The binder covers a mostly helical surface of a pentatricopeptide repeat-containing protein from Pentapetalae. The patch is rich in arginine, with acidic and hydrophobic side chains among the positive charges.

Target sequence: MSRADSHCTPHAAAYALLVHGFCRNGFVLEALKVLRAMVGADMAPAADSRTRVYRSLLREARIGEAKELDAALRCVGDGGEGFGKVVNLLDRMIGNWVK

The starting design, an antibody Fv: VH: EVQLVESGGGLIQPGGSLRLSCVVSGFTYDHALNSWIRQAPGKGLEWVSVIFTNGKIYYADSVKGRFTISRDSSQNTLYLQMNSLRAEDTAVYYCARDDEDGYAWGQGTLVTVSS VL: DIQMTQSPSPLSASVGDRVTITCQASQDFSYLLNWYQQKPGKAPKLLIHDASKLQAGVPSRFSGSGSGTDFTFTISSLQPEDIATYYCQQFLQGIMTFGGGTKVEIK

Computed backbone of the complex, before any changes:
């Protein structure tokens, strides 16, 4: 039995609440870490969460990163492939984060 | 609710200077994008300048070198210093703000550049 | 430069007509497209934000849709008080970018 169904992922609504709260308070790095946790658990972020992070990145003039992340996240919703690509992108963004 | 009030417009001769202010009331401004937009009489809306939360600034080509955007977070005020004014700068000037709670605009202040 | 093309440029319609205005971006950028109503002598008023989300207090006859490069604004039944110029606006590379406007008149 290769699945760990009983305890693998938090409720999707809880992740969305964290993204919203971090974005509202200007903690964009923390919001990215929440997205990283979601995608690492094979959960596609809801459109509202993607929009909030996108706008937060734009407000910090992180335009290239905002566009790249949004494009990658939209692909996750289409084909089920791309979680690894988004994880790699988020790891790079988080690791290189400069305030 | 965020409210924006522009001031500092008026009648000025070409070559003159004006400083516009936009006082923002309500929430903190630490994570907001602030812009100046203008509208010449009978014309459409034209972006003028933006200042990002990280301090990066961009200008429209038509104003670059003559206009300076700035802010004073301690007074919740956005500024536009306009130097070397030309007739084509005649417009209503609006400030606009994008924050997590949405998009807000002021009511505008008129700048008329005429002999 | 990223351009916003708005059409039709002028529009005449009768009270009760369905009015449709389109806005097309030169690049696929996102659903962060806003629609404003502006009456003569007044500041622009935000009606629709983020392509389809209606601002509080805005009548339900106004709606928006679209994504990518193609966006549509609709008045389901034109009223006399809807005489105005309508603008689309997008945040392209963090910069507010406006369509040229559509003046809506009653026949």
């Amino acid at each position: 039995m290769s699945r760990a169904d009983s305890h693998c992922t938090p409720h999707a609504a809880a992740y969305a609440l964290l993204v919203h709260g971090f974005c509202r308070n200007g903690f964009v790095l923390e919001a990215l870490k929440v997205l990283r946790a979601m995608v690492g658990a094979d959960m596609a972020p809801a459109a509202d969460s993607r929009t909030r992070v996108y706008r937060s990145l734009l407000r910090e003039a992180r335009i290239g990163e905002a566009k790249e992340l949004d494009a990658a996240l939209r692909c996750v919703g289409d084909g089920g492939e791309g979680f690894g690509k988004v994880v790699n992108l988020l790891d790079r963004m988080i690791g290189n984060w400069v305030k | 609710e965020v409210q924006l009030v522009e001031s500092g417009g008026g009648l000025i001769q070409p070559g003159g200077s004006l400083r516009l202010s936009c006082v923002v009331s309500g929430f903190t401004y630490d994570h907001a994008l602030n812009s100046w937009i203008r509208q010449a009489p009978g014309k459409g809306l034209e972006w003028v300048s933006v200042i990002f939360t990280n301090g990066k600034i961009y200008y429209a080509d038509s104003v670059k070198g003559r206009f300076t955007i700035s802010r004073d977070s301690s007074q919740n005020t956005l500024y536009l210093q306009m130097n070397s004014l030309r007739a084509e700068d005649t417009a209503v000037y609006y400030c606009a703000r994008d924050d997590e709670d949405g998009y807000a605009w002021g009511q505008g202040t008129l700048v008329t550049v005429s002999s | 430069d990223i351009q916003m093309t708005q059409s039709p440029s002028p529009l005449s319609a009768s009270v009760g007509d369905r009015v449709t205005i389109t806005c097309q971006a030169s690049q696929d950028f996102s659903y962060l497209l806003n629609w404003y109503q502006q009456k003569p002598g007044k500041a622009p008023k935000l009606l629709i934000h983020d392509a389809s989300k209606l601002q509080a207090g805005v009548p339900s006859r106004f709606s928006g849709s679209g994504s990518g490069t193609d966006f549509t604004f609709t008045i389901s039944s034109l009223q006399p008080e809807d005489i105005a110029t309508y603008y689309c606006q997008q945040f392209l590379q963090g910069i507010m970018t406006f369509g040229g406007g559509t003046k809506v008149e009653i026949k």

Residues are numbered sequentially along each chain, not by an antibody scheme. All structures and outcomes here are computed, and none has been measured.

## Candidate 1

What does heavy-chain p.Lys56Met + p.Asp98Pro do to the starting design?

The pair is predicted to weaken binding. In CDR-H3, Asp98 forms salt bridges with target Arg55 and Arg59, whereas proline only rests against Arg59. In CDR-H2, Met56 keeps little of lysine's contact with target Ala61, and the pose shifts. The lost charge pairing is a plausible cause, though neither mutation is tested alone.

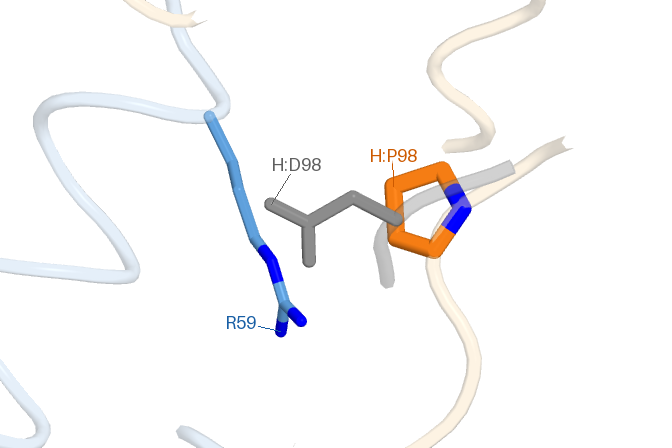
Heavy-chain p.Asp98Pro by target Arg59, with the old binder overlaid on the new pose; close-ups show old side chains gray, new ones orange and target residues blue. Each close-up shows one of several predicted models, with close polar atoms joined by dashes; a bond that most other predictions lack is treated as absent in the text.

## Candidate 2

How does heavy-chain p.Phe52Gln fare?

It is expected to reduce affinity greatly. The CDR-H2 phenylalanine lies against target Leu58, Arg59 and Ala61; with glutamine, the binder cannot be placed reliably. A polar amide probably cannot replace the ring's broad hydrophobic surface. The starting design is kept.

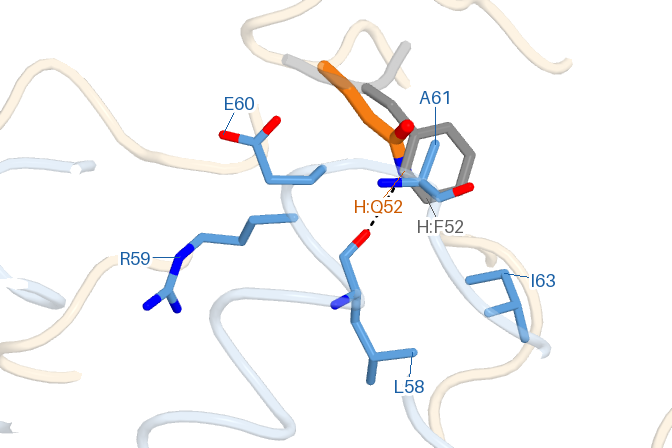
Heavy-chain p.Phe52Gln with target Leu58, Arg59 and Ala61.

## Candidate 3

What follows from heavy-chain p.His31Leu + p.Glu100Arg?

This candidate is predicted to bind far worse, and its pose is uncertain. His31 in CDR-H1 hydrogen-bonds to target Arg59 and Glu60, which a leucine side chain cannot do. Glu100 in CDR-H3 pairs with target Arg52 and Arg59, which would likely repel an arginine. Either mutation could be responsible.

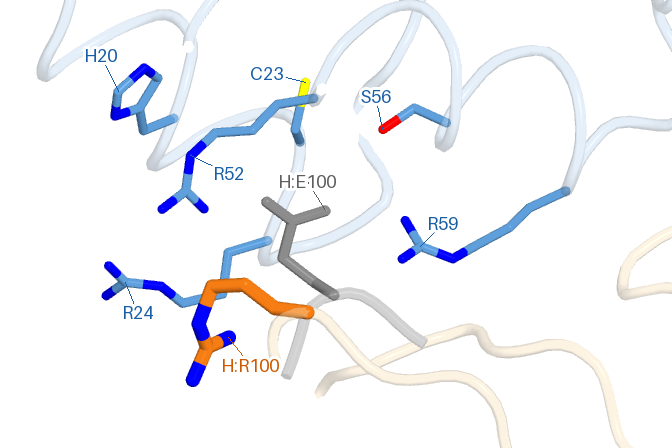
Heavy-chain p.Glu100Arg among target Arg24, Arg52 and Arg59.

## Candidate 4

What is the effect of heavy-chain p.Asn54Arg?

The mutation is predicted to strengthen binding. Asn54 in CDR-H2 hydrogen-bonds to the backbone of target Glu60, while arginine lies along that residue and forms a salt bridge with it. Its reach and charge may suit this acidic spot on a largely basic surface. This becomes the best design so far.

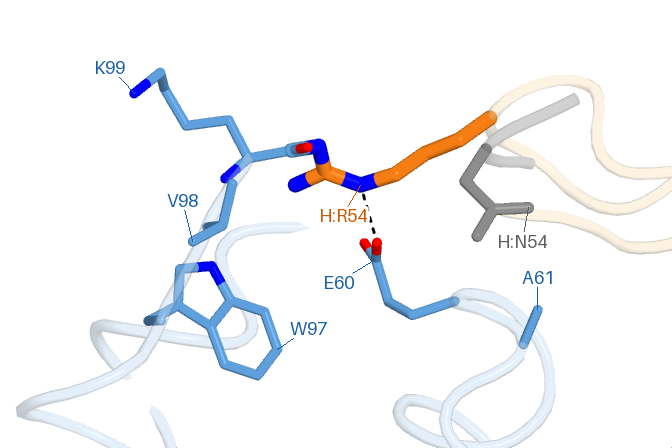
Heavy-chain p.Asn54Arg near target Glu60, Val98 and Lys99.

## Candidate 5

How does heavy-chain p.Asp98Glu + p.Glu100Asp compare with the best design so far?

The swap is expected to enhance affinity. The longer Glu98 keeps the salt bridges to target Arg55 and Arg59 and adds packing against Arg59. The shorter Asp100 pairs with target Arg24 and Arg52, where glutamate pairs with Arg52 and Arg59. Charge is unchanged, so the acids may simply fit the arginines better. Both mutations are carried forward, with the credit shared.

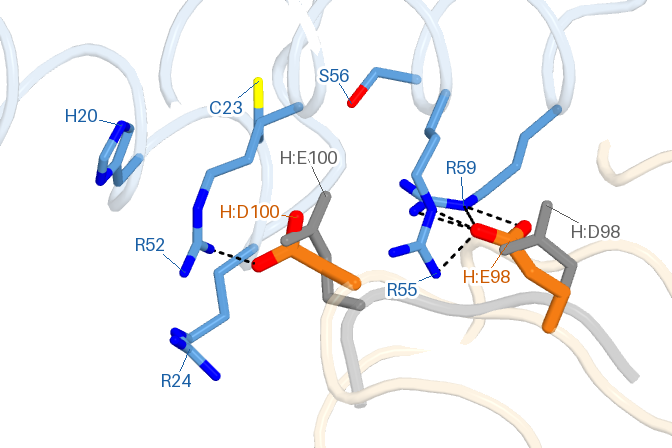
Heavy-chain p.Asp98Glu + p.Glu100Asp with target Arg24, Arg52, Arg55 and Arg59.

## Candidate 6

What happens with heavy-chain p.Phe52Lys + light-chain p.Gln93Lys?

Predicted binding is much weaker, with no dependable pose. Lys52 replaces the ring that covers target Leu58, Arg59 and Ala61, while Gln93 in CDR-L3 only grazes target Ile63 to begin with. Losing the ring could be enough, as Candidate 2 suggests, and extra positive charge may add repulsion.

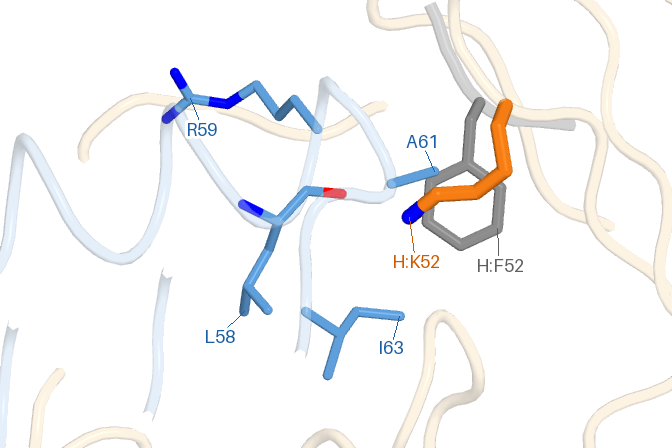
Heavy-chain p.Phe52Lys, overlaid on the earlier pose, by target Leu58, Arg59 and Ala61.

## Candidate 7

Does heavy-chain p.Lys56Gln change anything?

It is predicted to bind better and becomes the best design so far. Glutamine sits against target Ala61 just as lysine does. Nearby, heavy-chain Thr53 regains a hydrogen bond to the backbone of target Arg59, and heavy-chain Arg54 trades its salt bridge with target Glu60 for a backbone hydrogen bond. Shedding a positive charge while keeping the Ala61 contact may be what helps.

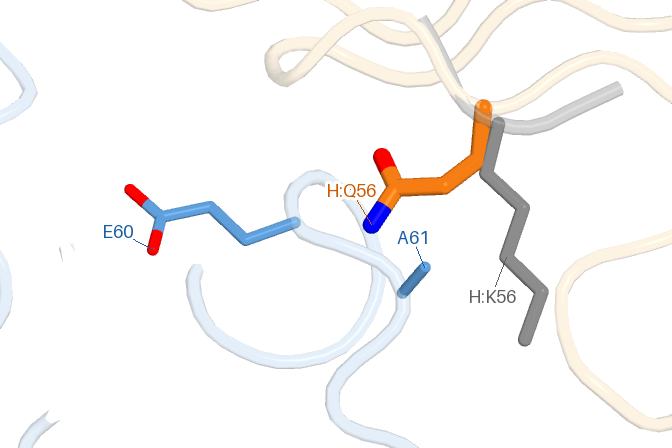
Heavy-chain p.Lys56Gln beside target Glu60 and Ala61.

## Candidate 8

Where does light-chain p.Phe91Glu lead?

It is expected to reduce affinity and is dropped. Phe91 in CDR-L3 has no lasting target contact, and glutamate gains a salt bridge with target Arg55. Meanwhile, heavy-chain His31 loses its hydrogen bonds to target Arg59 and Glu60. A new charge pair may bring little when contacts elsewhere rearrange.

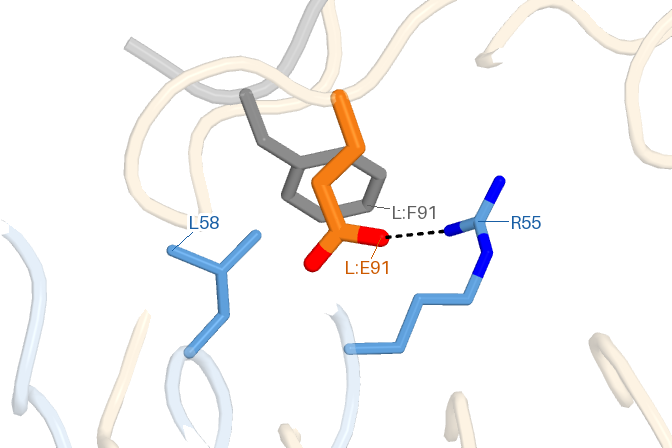
Light-chain p.Phe91Glu with target Arg55 and Leu58.

## Candidate 9

What about heavy-chain p.Leu33Ser?

Predicted affinity is essentially unchanged, so leucine stays. Large or small, this CDR-H1 side chain only brushes target Arg59, which suggests it contributes little to the interface.

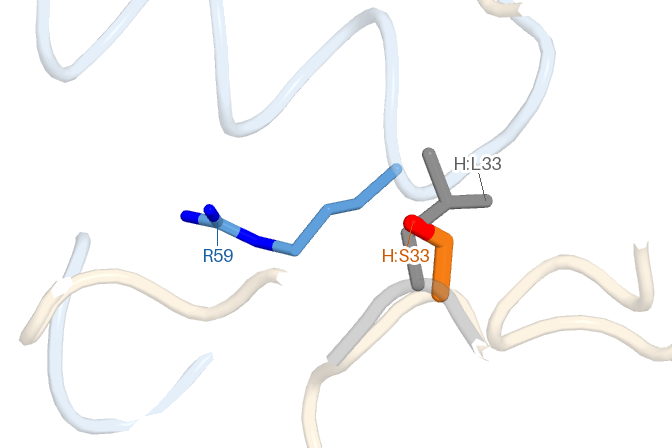
Heavy-chain p.Leu33Ser near target Arg59.

## Candidate 10

How does light-chain p.Phe91Glu + p.Leu92Gly perform?

This candidate is predicted to bind about as well as the best design so far and is not adopted. Neither original residue holds the target steadily. Glu91 again pairs with target Arg55, and the Gly92 backbone hydrogen-bonds to target Tyr54. Flexible glycine seems to offset the cost of glutamate. Heavy-chain His31 again loses its hydrogen bonds to target Arg59, so that loss alone cannot explain Candidate 8.

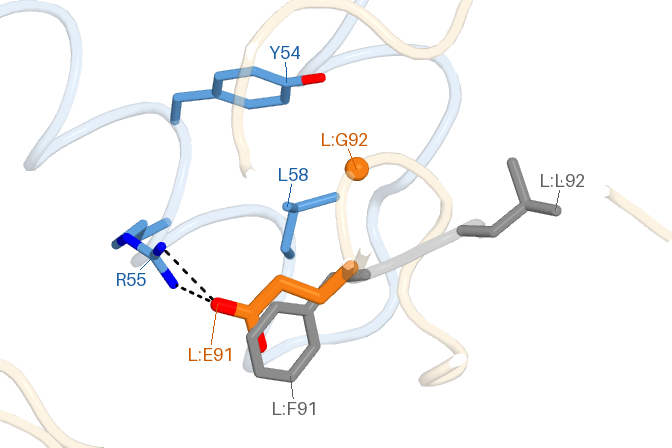
Light-chain p.Phe91Glu + p.Leu92Gly by target Tyr54, Arg55 and Leu58, with the old binder overlaid on the new pose.

## Candidate 11

What does heavy-chain p.Thr53Leu do?

It is predicted to weaken binding sharply. Thr53 in CDR-H2 holds the backbone of target Arg59 through its own backbone and its hydroxyl, whereas leucine hardly reaches that residue. Its neighbors also let go, Phe52 of target Leu58 and Arg54 of target Glu60. The small polar side chain probably seats the whole loop.

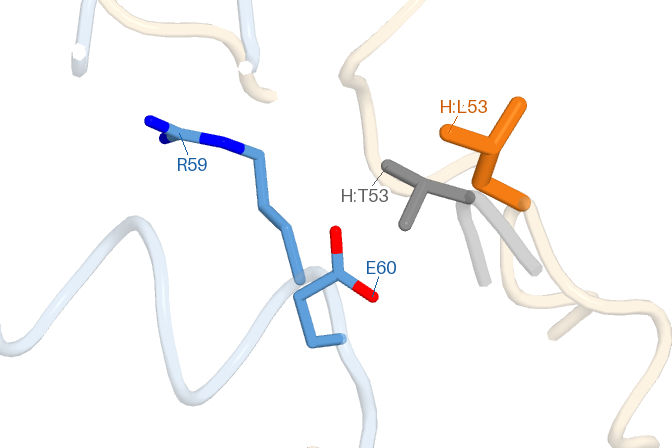
Heavy-chain p.Thr53Leu with target Arg59 and Glu60.

## Candidate 12

What comes of heavy-chain p.Asp100Glu + light-chain p.Tyr31Asp?

The combination is predicted to bind worse and is set aside. Glu100 keeps the salt bridge with target Arg52 and adds one with Arg59. In CDR-L1, Tyr31 packs against target Tyr54 and hydrogen-bonds to Asp70, while aspartate instead pairs with target Arg74. The new salt bridges may not repay the lost ring, but the two mutations cannot be separated.

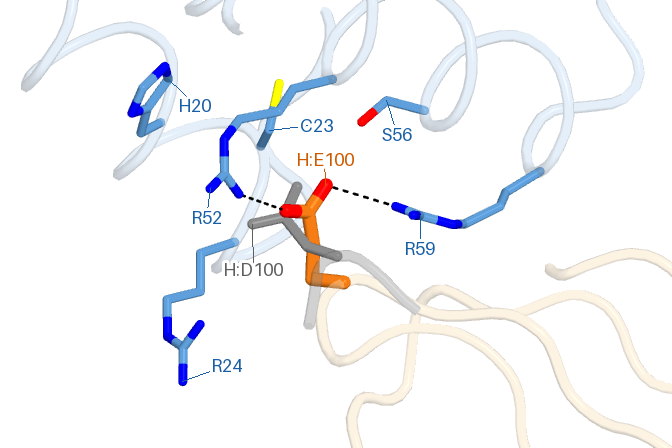
Heavy-chain p.Asp100Glu among target Cys23, Arg24, Arg52 and Arg59.

## Candidate 13

What does light-chain p.Leu92Gly do alone?

Affinity is expected to stay about level, and the mutation is not kept. Leucine makes no persistent target contact, while glycine again forms a backbone hydrogen bond with target Tyr54. The contacts do not explain why this brings no gain.

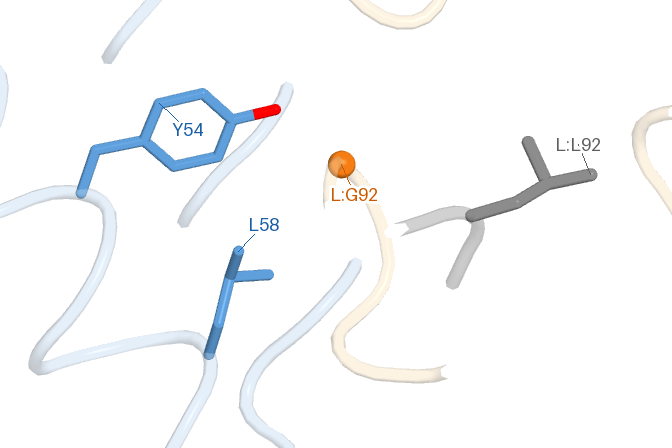
Light-chain p.Leu92Gly near target Tyr54 and Leu58, with the old binder overlaid on the new pose.

## Candidate 14

How does light-chain p.Leu32His compare?

No clear change in binding is predicted, so Leu32 remains. This CDR-L1 leucine lies against target Tyr54 and Arg55. Histidine keeps Tyr54, leaves Arg55 and hydrogen-bonds to target Asp70, apparently an even exchange of packing for a polar contact.

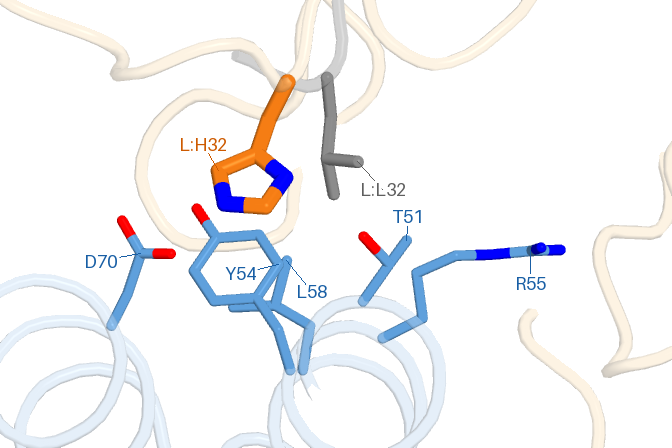
Light-chain p.Leu32His with target Tyr54, Arg55 and Asp70.

## Candidate 15

What results from heavy-chain p.Asp99Glu + light-chain p.Gln93Gly?

A large drop in affinity is expected. The backbone of Asp99 in CDR-H3 hydrogen-bonds to target Arg55, but Glu99 has no stable contact. Gln93, which now packs against target Ile63, gives way to a glycine that only skims target Leu58. Heavy-chain CDR-H1 loses contacts too, suggesting a wider loosening that cannot be assigned to either mutation.

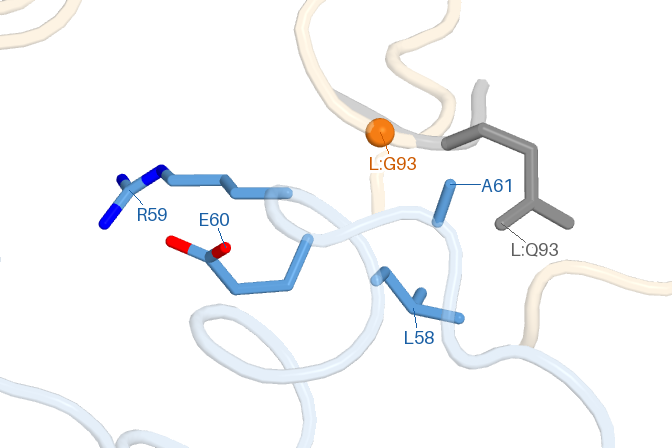
Light-chain p.Gln93Gly near target Leu58 and Arg59, with the old binder overlaid on the new pose.

## Candidate 16

What is the outcome of light-chain p.Tyr31His?

It is predicted to bind much like the best design so far, which stands. Histidine preserves the packing against target Tyr54 and hydrogen-bonds to target Thr51 in place of Asp70. Together with Candidate 12, this hints that a polar ring suits the position.

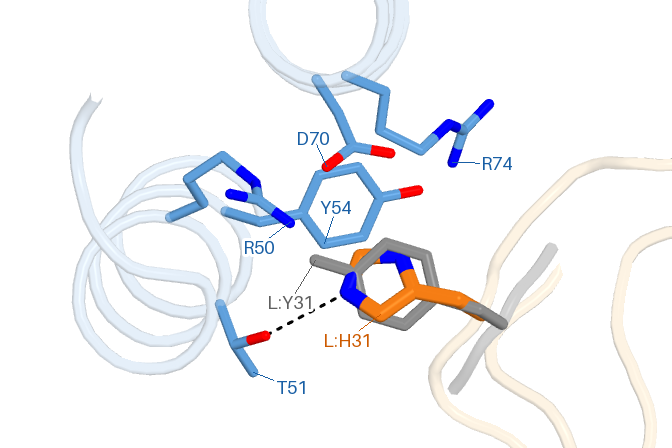
Light-chain p.Tyr31His with target Thr51, Tyr54 and Asp70.

## Candidate 17

How does heavy-chain p.Phe52Met + light-chain p.Asp28Asn turn out?

These mutations are predicted to weaken binding and are discarded. Methionine retains contact with target Arg59 and Ala61 but misses Leu58. In CDR-L1, the faint contact of Asp28 with target Lys67 disappears. Though not tested alone, hydrophobic methionine seems a closer substitute for phenylalanine than glutamine or lysine.

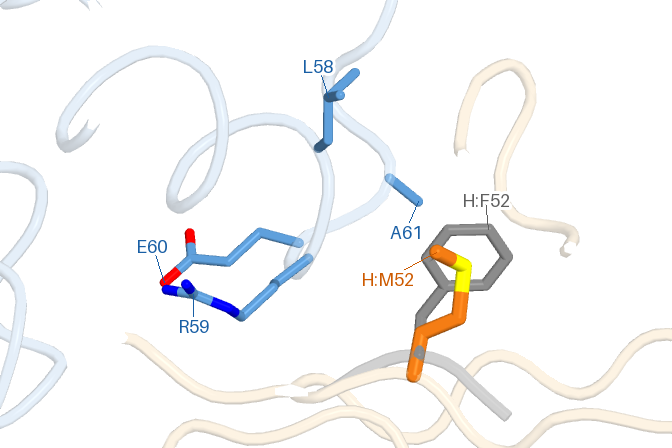
Heavy-chain p.Phe52Met with target Leu58, Arg59 and Ala61.

## Candidate 18

What does light-chain p.Phe29Arg bring?

Predicted binding hardly moves, and the mutation is left out. Phe29 in CDR-L1 makes only glancing contact with target Lys67, and arginine ends up near the like-charged target Arg74. At the edge of the interface, solvent may soften that repulsion.

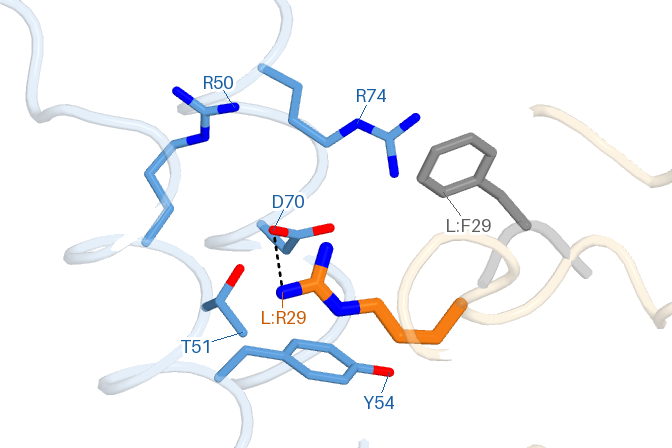
Light-chain p.Phe29Arg near target Tyr54, Asp70 and Arg74, with the old binder overlaid on the new pose.

## What this target wants

The best design overall is Candidate 7, which carries heavy-chain p.Asn54Arg + p.Lys56Gln + p.Asp98Glu + p.Glu100Asp and the original light chain. It is predicted to bind far better than the start, and its interface is modelled with confidence.

Final sequence: VH: EVQLVESGGGLIQPGGSLRLSCVVSGFTYDHALNSWIRQAPGKGLEWVSVIFTRGQIYYADSVKGRFTISRDSSQNTLYLQMNSLRAEDTAVYYCAREDDDGYAWGQGTLVTVSS VL: DIQMTQSPSPLSASVGDRVTITCQASQDFSYLLNWYQQKPGKAPKLLIHDASKLQAGVPSRFSGSGSGTDFTFTISSLQPEDIATYYCQQFLQGIMTFGGGTKVEIK

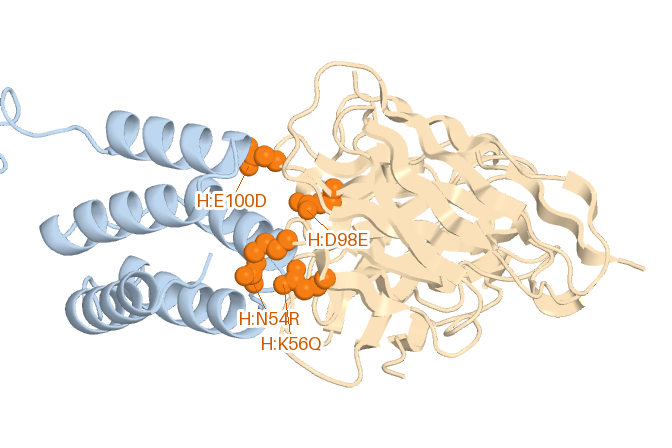
The final complex, with the target pale blue, the binder pale orange and side chains that differ from the start as orange spheres.

The predictions favor an interface centered on target Arg59, held by heavy-chain His31, Phe52, Thr53 and Glu98. In CDR-H2, they favor an aromatic ring at 52, a small hydroxyl-bearing residue at 53, arginine at 54 beside target Glu60, and neutral glutamine at 56 against target Ala61. In CDR-H3, they favor acids facing target Arg24, Arg52, Arg55 and Arg59, in the arrangement Glu98, Asp99, Asp100 and Asp101. The light chain appears more tolerant, with tyrosine or histidine at 31 and leucine or histidine at 32 covering target Tyr54.

The predictions argue most clearly against a polar side chain at heavy-chain 52 or a bulky hydrophobic one at 53. Paired mutations also caution against removing or reversing the CDR-H3 charges. Extra salt bridges from the light chain bring no predicted gain, so keeping the heavy-chain contacts around target Arg59 comes first.